Mutating a minibinder against a DUF3592 domain-containing protein

Target, a DUF3592 domain-containing protein from Burkholderiales: MDYRLWFAAIGFASVLAMWGFHRFGRTKANEHLQARGVLVEGEVLKCNVQGSRFIWTEITFTYAPEGGQPPVTVTRKLDGRVLLEAGQRVPVRYLRSHPKVSILVGYEKRHDAC

Starting binder, 82 residues: SILIEMYIKLIIIELIFIYIIIKDLKKTKDPKEKKEIIIYLIIHLIHLSIHIKDLLGVIWRENNPEYGDQDEIKEAFLEEQQ

Computed backbone of the complex, before any changes:
Amino acid sequence: MDYRLWFAAIGFASVLAMWGFHRFGRTKANEHLQARGVLVEGEVLKCNVQGSRFIWTEITFTYAPEGGQPPVTVTRKLDGRVLLEAGQRVPVRYLRSHPKVSILVGYEKRHDAC
Amino acid sequence: SILIEMYIKLIIIELIFIYIIIKDLKKTKDPKEKKEIIIYLIIHLIHLSIHIKDLLGVIWRENNPEYGDQDEIKEAFLEEQQ
């Protein structure tokens, strides 16, 4: 009797927890990155505006993490039209623990939408 | 991948719950009580299906990198919490 109610409660709680993580986890992860990320100067390699009804911009940029680590190149999706030129210098925040995880400073909110 | 491990653990937990509920269903003779147990079984099958769907989504995005950078940021956040 009582175990069935407990099992259902645990199952439902797990579904809600994972749903909340998917719904809000990107925003919270980006806030963490803004708060604790290491600031470096990166370089835009490529910028492509895409979409038709919903426009987004794919930006490929590169940066060198601190401590002599090899350069990291990543592609990120930004909401809306963003016009950056190849060779343009841009501020980047990356996680020290995961240097490939990064955002473009000045476009933080646009990373959340994508 | 931390996300894949989390979903695998949740799926295992739901399978254990379903196993116990099925054993209880086999012991039950009363039609009203049997109906209630079947309702709980359906609830857990729904929970299991949701977690399987989400796991397959994560795996698919890992194999198709153009859709996977949302998961990469979430993975990094979870790893920093550990």
């Amino acid at each position: 009797m009582d175990y069935r109610l407990w099992f259902a409660a645990i199952g439902f709680a797990s579904v809600l927890a994972m749903w909340g993580f998917h719904r809000f986890g990107r925003t919270k992860a980006n806030e963490h990155l803004q708060a604790r990320g290491v600031l470096v100067e990166g370089e835009v390699l490529k910028c492509n505006v895409q979409g038709s009804r919903f426009i987004w911009t794919e930006i490929t940029f590169t940066y060198a993490p601190e401590g002599g680590q090899p350069p990291v190149t990543v592609t990120r999706k930004l909401d809306g039209r963003v016009l950056l030129e190849a060779g343009q210098r841009v501020p980047v925040r990356y996680l020290r623990s995961h240097p490939k995880v990064s955002i473009l400073v000045g476009y933080e909110k646009r990373h959340d939408a994508c | 991948s931390i996300l894949i491990e989390m979903y695998i653990k949740l799926i295992i937990i739901e399978l254990i719950f379903i196993y116990i509920i099925i054993k209880d269903l086999k012991k039950t003779k009363d039609p009203k009580e049997k109906k209630e147990i079947i309702i709980y079984l359906i609830i857990h099958l729904i929970h299991l299906s949701i977690h399987i769907k989400d796991l397959l989504g994560v795996i698919w995005r890992e194999n198709n990198p153009e859709y996977g950078d949302q998961d990469e940021i979430k993975e990094a956040f979870l790893e920093e919490q550990q």

The site has two parts. Binder helices 1 and 2 lie along a largely hydrophobic helical stretch of the target, from Tyr3 and Arg4 past Phe7, Val15 and Met18 to His22. Binder helix 3 reaches from target Phe21 across a more polar surface that includes Arg26, His32, Ser97 and His98. All structures and binding outcomes here are computed predictions, with no experimental measurements behind them. Each mutant is made from, and compared with, the best design so far, called the parent.

1. E66A and D69E change two helix 3 residues at the edge of contact: Glu66 grazes target Lys77, and Asp69 grazes target Thr75, Arg76 and Lys77. This mutant is predicted to outperform the parent in binding. Ala66 only brushes target Thr75, but Glu69 forms salt bridges with target Arg26 and Arg76. Its longer reach may explain the gain, though neither mutation is tested alone. Both carry forward.

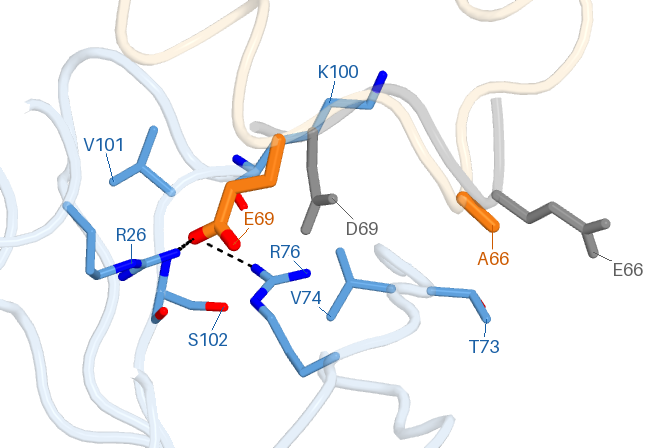
D69E and E66A near target Arg26 and Arg76, with the old binder laid onto the new pose; old side chains are gray, new ones orange and target residues blue. Here and below, any dashes link polar atoms that lie close in one sampled model; the discussion ignores those that don't recur across predictions.

2. D24K reverses the charge of a helix 1 aspartate that hydrogen-bonds to target Tyr3 and pairs with target Arg4. The mutation is predicted to be highly detrimental to binding. No reliable pose emerges, so repulsion between the lysine and Arg4 is only a plausible explanation. The parent stays.

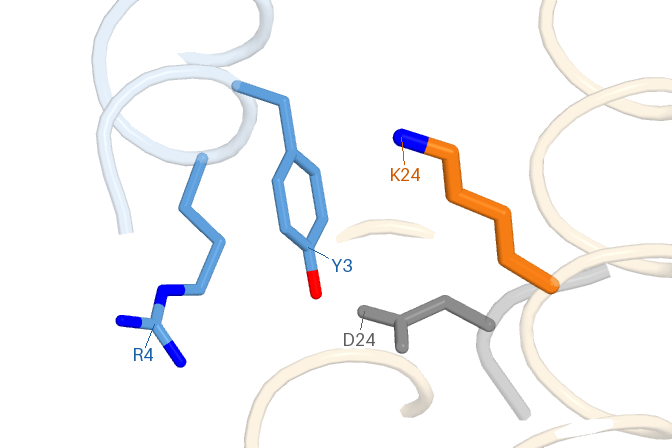
D24K beside target Tyr3 and Arg4.

3. A66I and A76H enlarge two helix 3 alanines, the first brushing target Thr75 and the second resting on target His98. When they are modeled, the complex is destabilized. Ile66 reaches target Glu58 and Lys77, and His76 stays against His98, but binder Glu69 and Ile73 lose their interactions with target Arg26. The added bulk may shift the helix. Neither is kept.

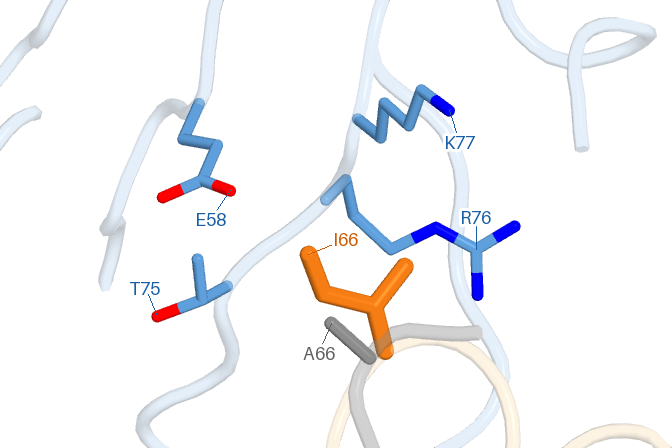
A66I near target Glu58, Thr75 and Lys77, with the old binder laid onto the new pose.

4. H44F replaces a helix 2 histidine lying against target Phe7, and K74R a helix 3 lysine lying against target Phe21 and His22. Following these mutations, the binder is expected to bind far more weakly. Its placement is too uncertain to reveal contacts or apportion blame, and the parent stands.

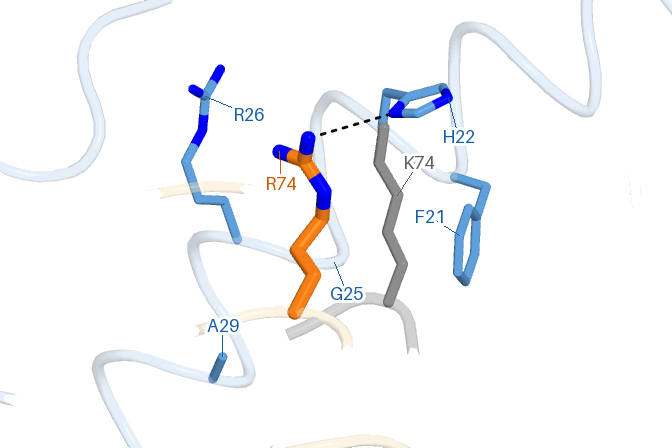
K74R among target Phe21, His22 and Arg26.

5. K74F puts an aromatic ring where that same lysine meets target Phe21 and His22. All told, this mutant is predicted to bind more strongly. Phe74 keeps both contacts and adds target Gly25 and Arg26. Glycine leaves a hollow on a helix surface, which a flat ring probably covers well. This becomes the parent.

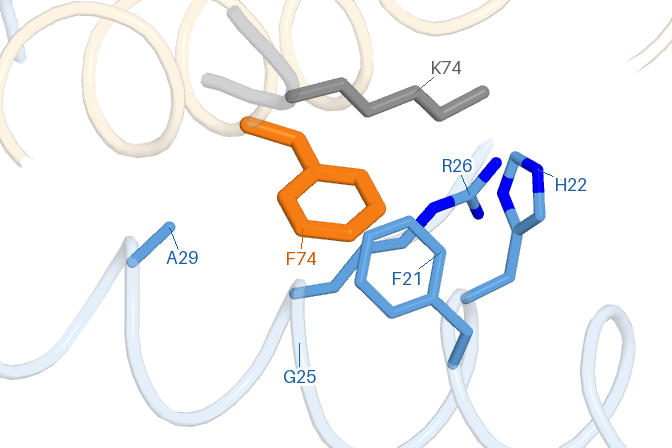
K74F with target Phe21, His22, Gly25 and Arg26.

6. D24E lengthens the acid that engages target Tyr3 and Arg4, while H47Q replaces a helix 2 ring lying over target Gly11, Phe12 and Val15. When you put both into the binder, predicted affinity falls sharply. Gln47 gains a hydrogen bond to target Ser14 but leaves Phe12. Glu24 loses the hydrogen bond and salt bridge, suggesting that length matters here as well as charge. Both are dropped.

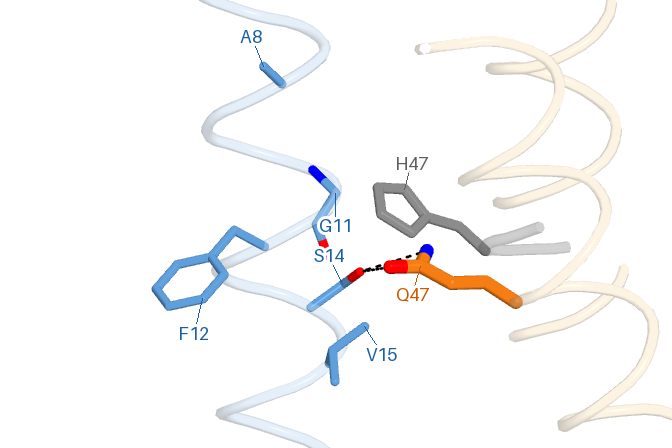
H47Q near target Gly11, Phe12, Ser14 and Val15.

7. D24V and H47W place hydrophobic residues at the same positions, facing target Tyr3 and Arg4 and the patch around target Gly11. This mutant falls far short of the parent in computed binding. Val24 cannot make the aspartate's polar bonds, and Trp47 retains only target Val15, perhaps because it is too large to settle there. Either could be responsible, and neither is kept.

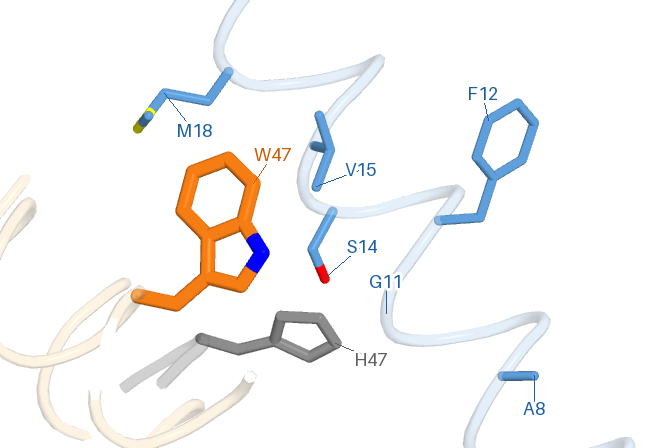
H47W near target Gly11, Phe12, Val15 and Met18.

8. L78I moves the branch point of a helix 3 leucine that touches target Phe21. The change is predicted to be detrimental to binding. Ile78 hardly reaches Phe21, probably because its bulk sits nearer the backbone. Leucine stays.

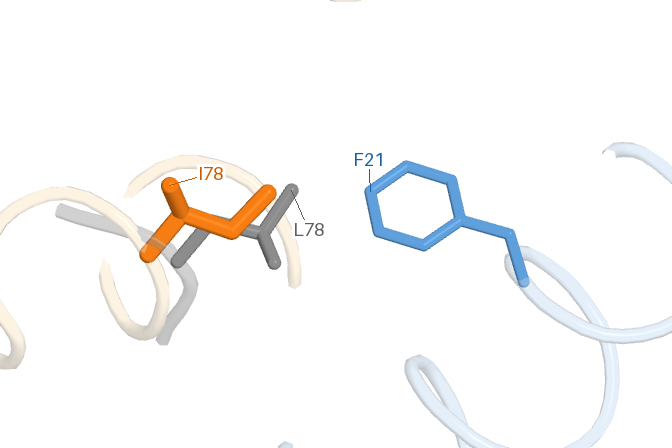
L78I beside target Phe21.

9. E33L replaces a helix 2 glutamate paired with target Arg4, and E79D shortens a helix 3 glutamate hydrogen-bonded to target His98. The modeled complex is essentially unaffected in stability. Asp79 keeps its bond, while Leu33 only skims Arg4, so that salt bridge appears dispensable. The parent is retained.

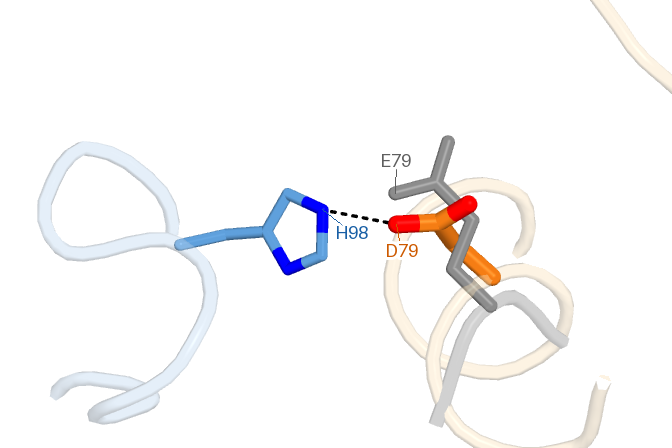
E79D beside target His98.

10. Y40Q replaces a helix 2 tyrosine covering target Arg4, Leu5 and Ala8, and E79L replaces the hydrogen-bond partner of target His98. Following these mutations, predicted binding is weaker. Gln40 touches only Arg4, and Leu79 meets His98 without a hydrogen bond. Both losses may contribute, and the parent stays.

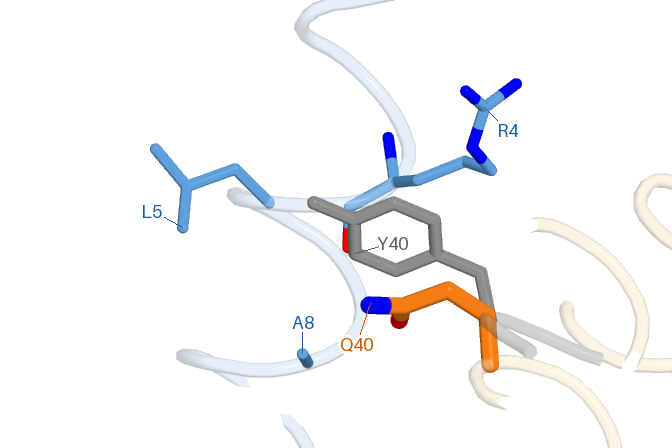
Y40Q with target Arg4, Leu5 and Ala8.

11. I50F enlarges a helix 2 residue touching target Val15, and E80D shortens a helix 3 acid hydrogen-bonded to target His32 and Ser97. Overall, the mutant is expected to bind about as well as the parent. Phe50 makes no lasting contact, while Asp80 keeps both bonds and adds one to target His98. A loss and a gain may cancel, or both may be minor. Neither carries forward.

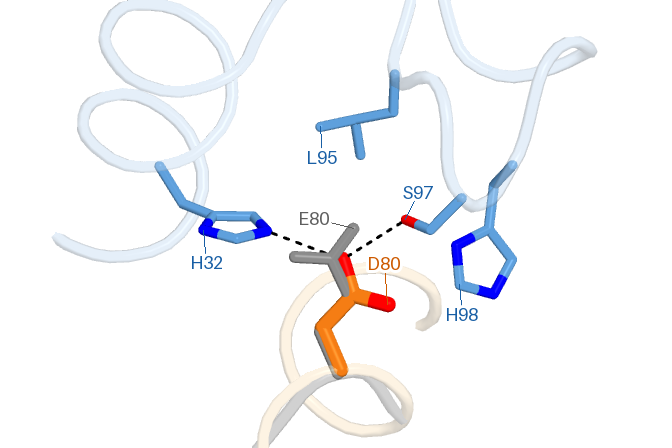
E80D among target His32, Ser97 and His98.

12. L10F and E14Y add rings to helix 1, where Leu10 rests on target Met18 and Glu14 grazes target Gly11. With both in the binder, computed affinity falls. Phe10 contacts target Ser14 and Met18, and Tyr14 hydrogen-bonds to the Gly11 backbone. Binder Leu3 and Tyr7 lose packing against target His22, but the contacts do not clearly explain the result. The parent stands.

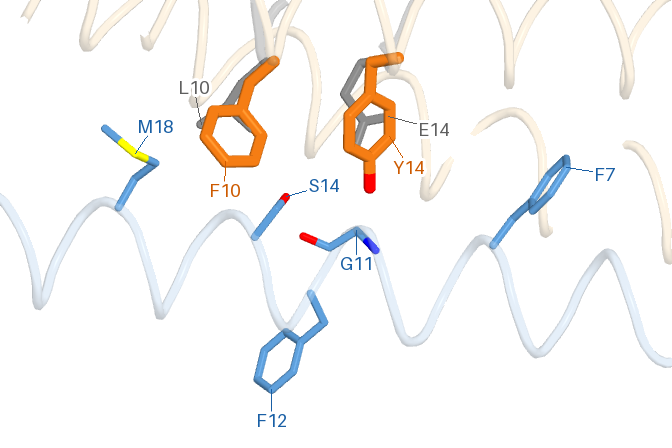
E14Y and L10F near target Gly11, Ser14 and Met18.

13. E72D shortens a helix 3 glutamate that forms a salt bridge with target Arg76. The mutant roughly matches the parent in predicted binding. Asp72 loses the bridge and merely brushes target Val101, suggesting that the pairing contributes little. The parent is unchanged.

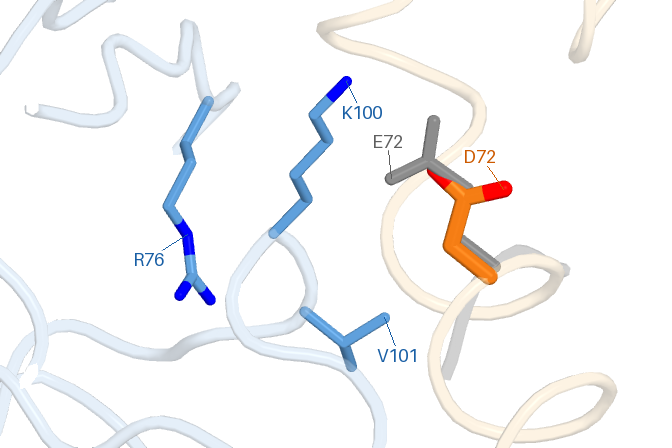
E72D near target Arg76, Lys100 and Val101.

14. Y40L replaces the tyrosine over target Arg4, Leu5 and Ala8, and E72Q neutralizes the partner of target Arg76. Together they are predicted to benefit binding. Leu40 trades Leu5 for target Phe7, while binder Glu36 pairs with Arg4 and binder Ile43 reaches target Phe12. Gln72 makes only glancing contact. A better-seated helix 2 is the likely reason, although Y40L is not isolated. Both join the parent.

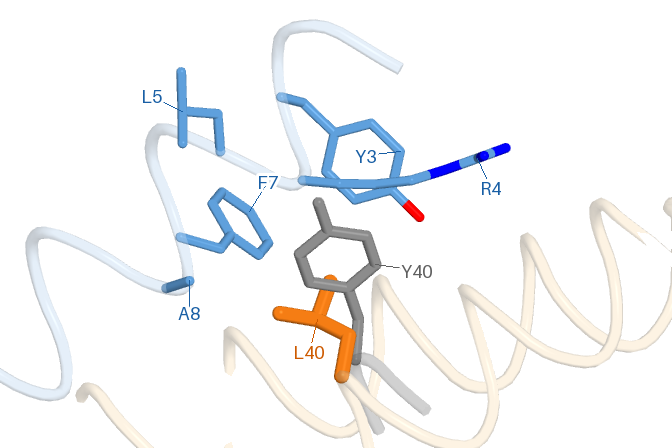
Y40L with target Arg4, Leu5, Phe7 and Ala8.

15. F17R puts a charged residue in helix 1, where phenylalanine lies against target Phe7 and Ile10. When it is modeled, the complex is greatly destabilized. Arg17 keeps Phe7 but loses Ile10, and binder Ile43 and His47 come away from target Phe12. This nonpolar surface probably cannot repay the cost of stripping water from a charge. Phenylalanine stays.

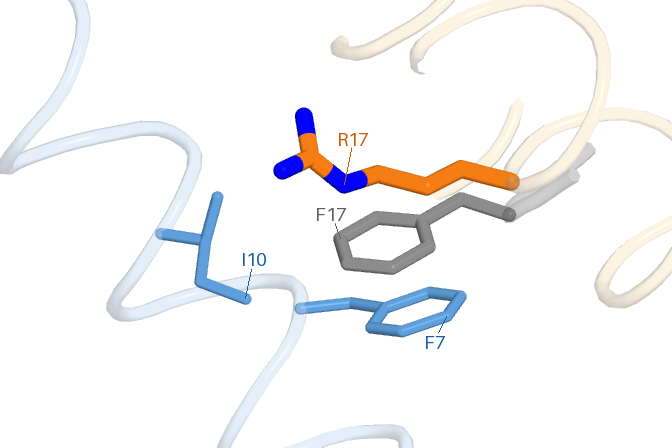
F17R beside target Phe7 and Ile10.

16. L10A trims the leucine on target Met18, and E69I replaces a glutamate that now touches target Arg76 and hydrogen-bonds to target His111 and the Lys77 backbone. Following these mutations, the binder is predicted to bind more strongly. Ile69 nestles against target Arg76, Val101 and His111, and binder Ala66 gains a backbone hydrogen bond to Lys77. Ala10 nearly leaves Met18, which binder His51 now contacts. Nonpolar packing may suit position 69, but the two effects cannot be separated. Both carry forward.

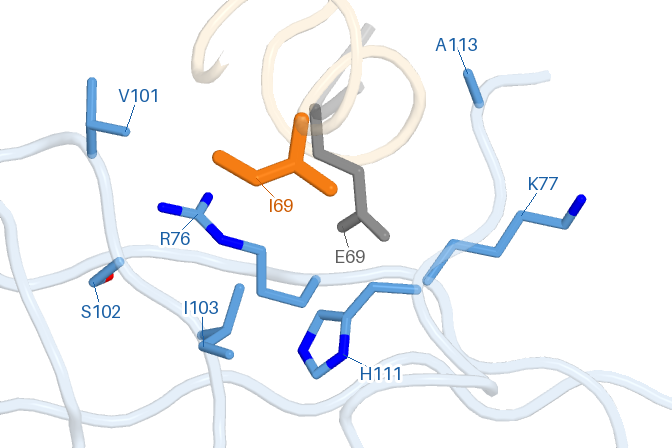
E69I among target Arg76, Lys77, Val101 and His111.

17. Q70E and F74I both alter helix 3. Gln70 hydrogen-bonds to target Asn30 and the His111 backbone, and Phe74 now spans target Phe21, His22, Gly25, Arg26 and Ala29. All told, this mutant is predicted to bind far more weakly. Glu70 pairs with Arg26 but loses those hydrogen bonds and sits near the like charge of target Asp112. Ile74 keeps only Gly25 and Arg26. Repulsion and lost coverage may both count, and the parent stays.

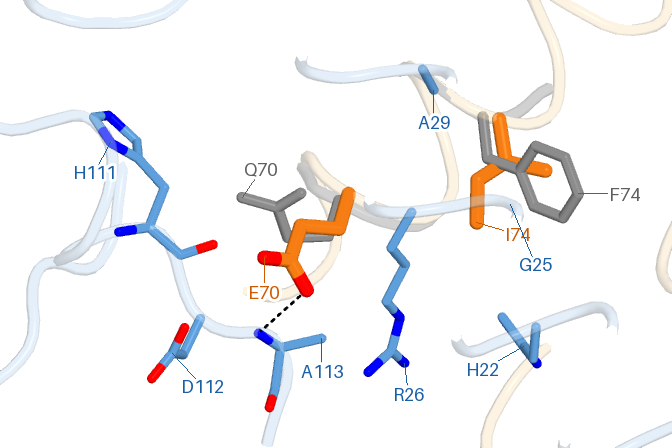
Q70E and F74I near target Gly25, Arg26, His111 and Asp112.

18. E79S and E80Y replace the acids that hydrogen-bond to target His98, His32 and Ser97. When you put them into the binder, predicted affinity falls. Neither new side chain holds a steady contact, which probably loosens the end of helix 3. Both glutamates are retained.

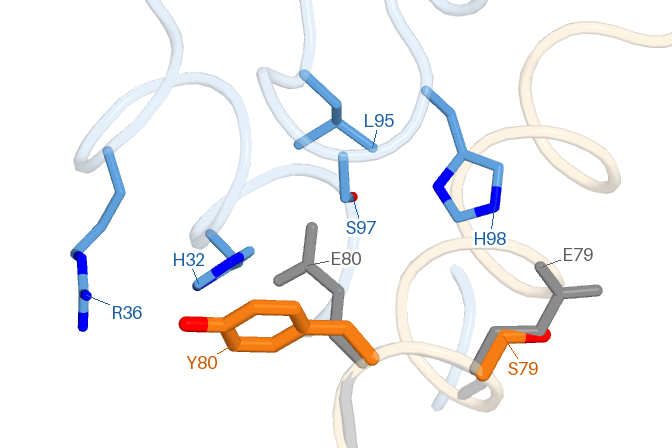
E80Y and E79S near target His32, Ser97 and His98.

19. D71E lengthens a helix 3 acid bonded to target His22 and Arg26, and F74I replaces the ring lying across target Phe21, His22 and their neighbors. This mutant greatly underperforms the parent in computed binding. Glu71 preserves both bonds, whereas Ile74 again loses Phe21 and His22. That repeated loss points toward the missing ring, although F74I is never tested alone. Neither is kept.

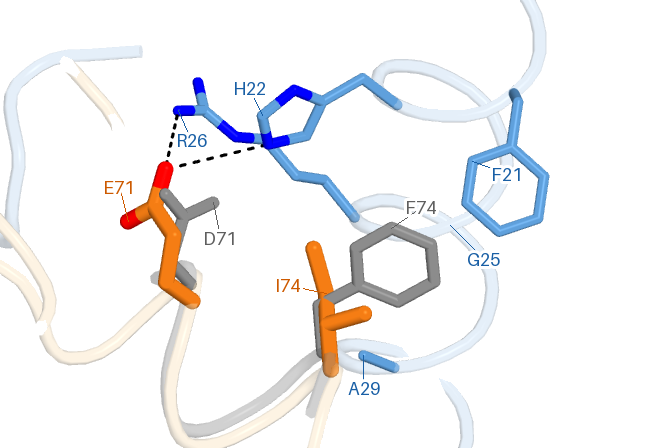
F74I and D71E with target Phe21, His22 and Arg26.

The best design overall is mutant 16, which is predicted to bind far more strongly than the starting binder and has a confidently modeled interface. Relative to the start, it carries L10A, Y40L, E66A, D69I (by way of glutamate), E72Q and K74F.

Final binder: SILIEMYIKAIIIELIFIYIIIKDLKKTKDPKEKKEIIILLIIHLIHLSIHIKDLLGVIWRENNPAYGIQDQIFEAFLEEQQ

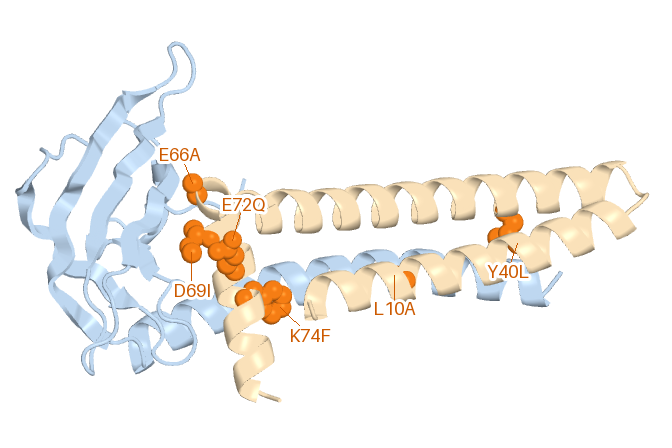
The whole final complex, with the target pale blue, the binder pale orange and the side chains that differ from the start as orange spheres.

Along the target's first helix, the predictions favor hydrophobic cover with a short acid at one end. Binder Phe17 and Leu40 gather around target Phe7, binder His47 lies over target Gly11, Phe12 and Val15, and binder Asp24 hydrogen-bonds to target Tyr3. Positive charge is strongly disfavored at binder positions 17 and 24. Every mutant replacing Asp24 or His47 fares much worse, though His47 is only changed alongside Asp24.

On binder helix 3, the predictions favor phenylalanine at 74 and leucine at 78, both against target Phe21, and argue against isoleucine at either position. Paired mutations give less direct support for a nonpolar residue at 69, a neutral amide at 70 beside target Asp112, and acids of either length at 79 and 80 facing target His32, Ser97 and His98. The salt bridges from binder positions 33 and 72 appear optional. Extra bulk at binder positions 10 and 14, or 66 and 76, is disfavored even though it creates new contacts.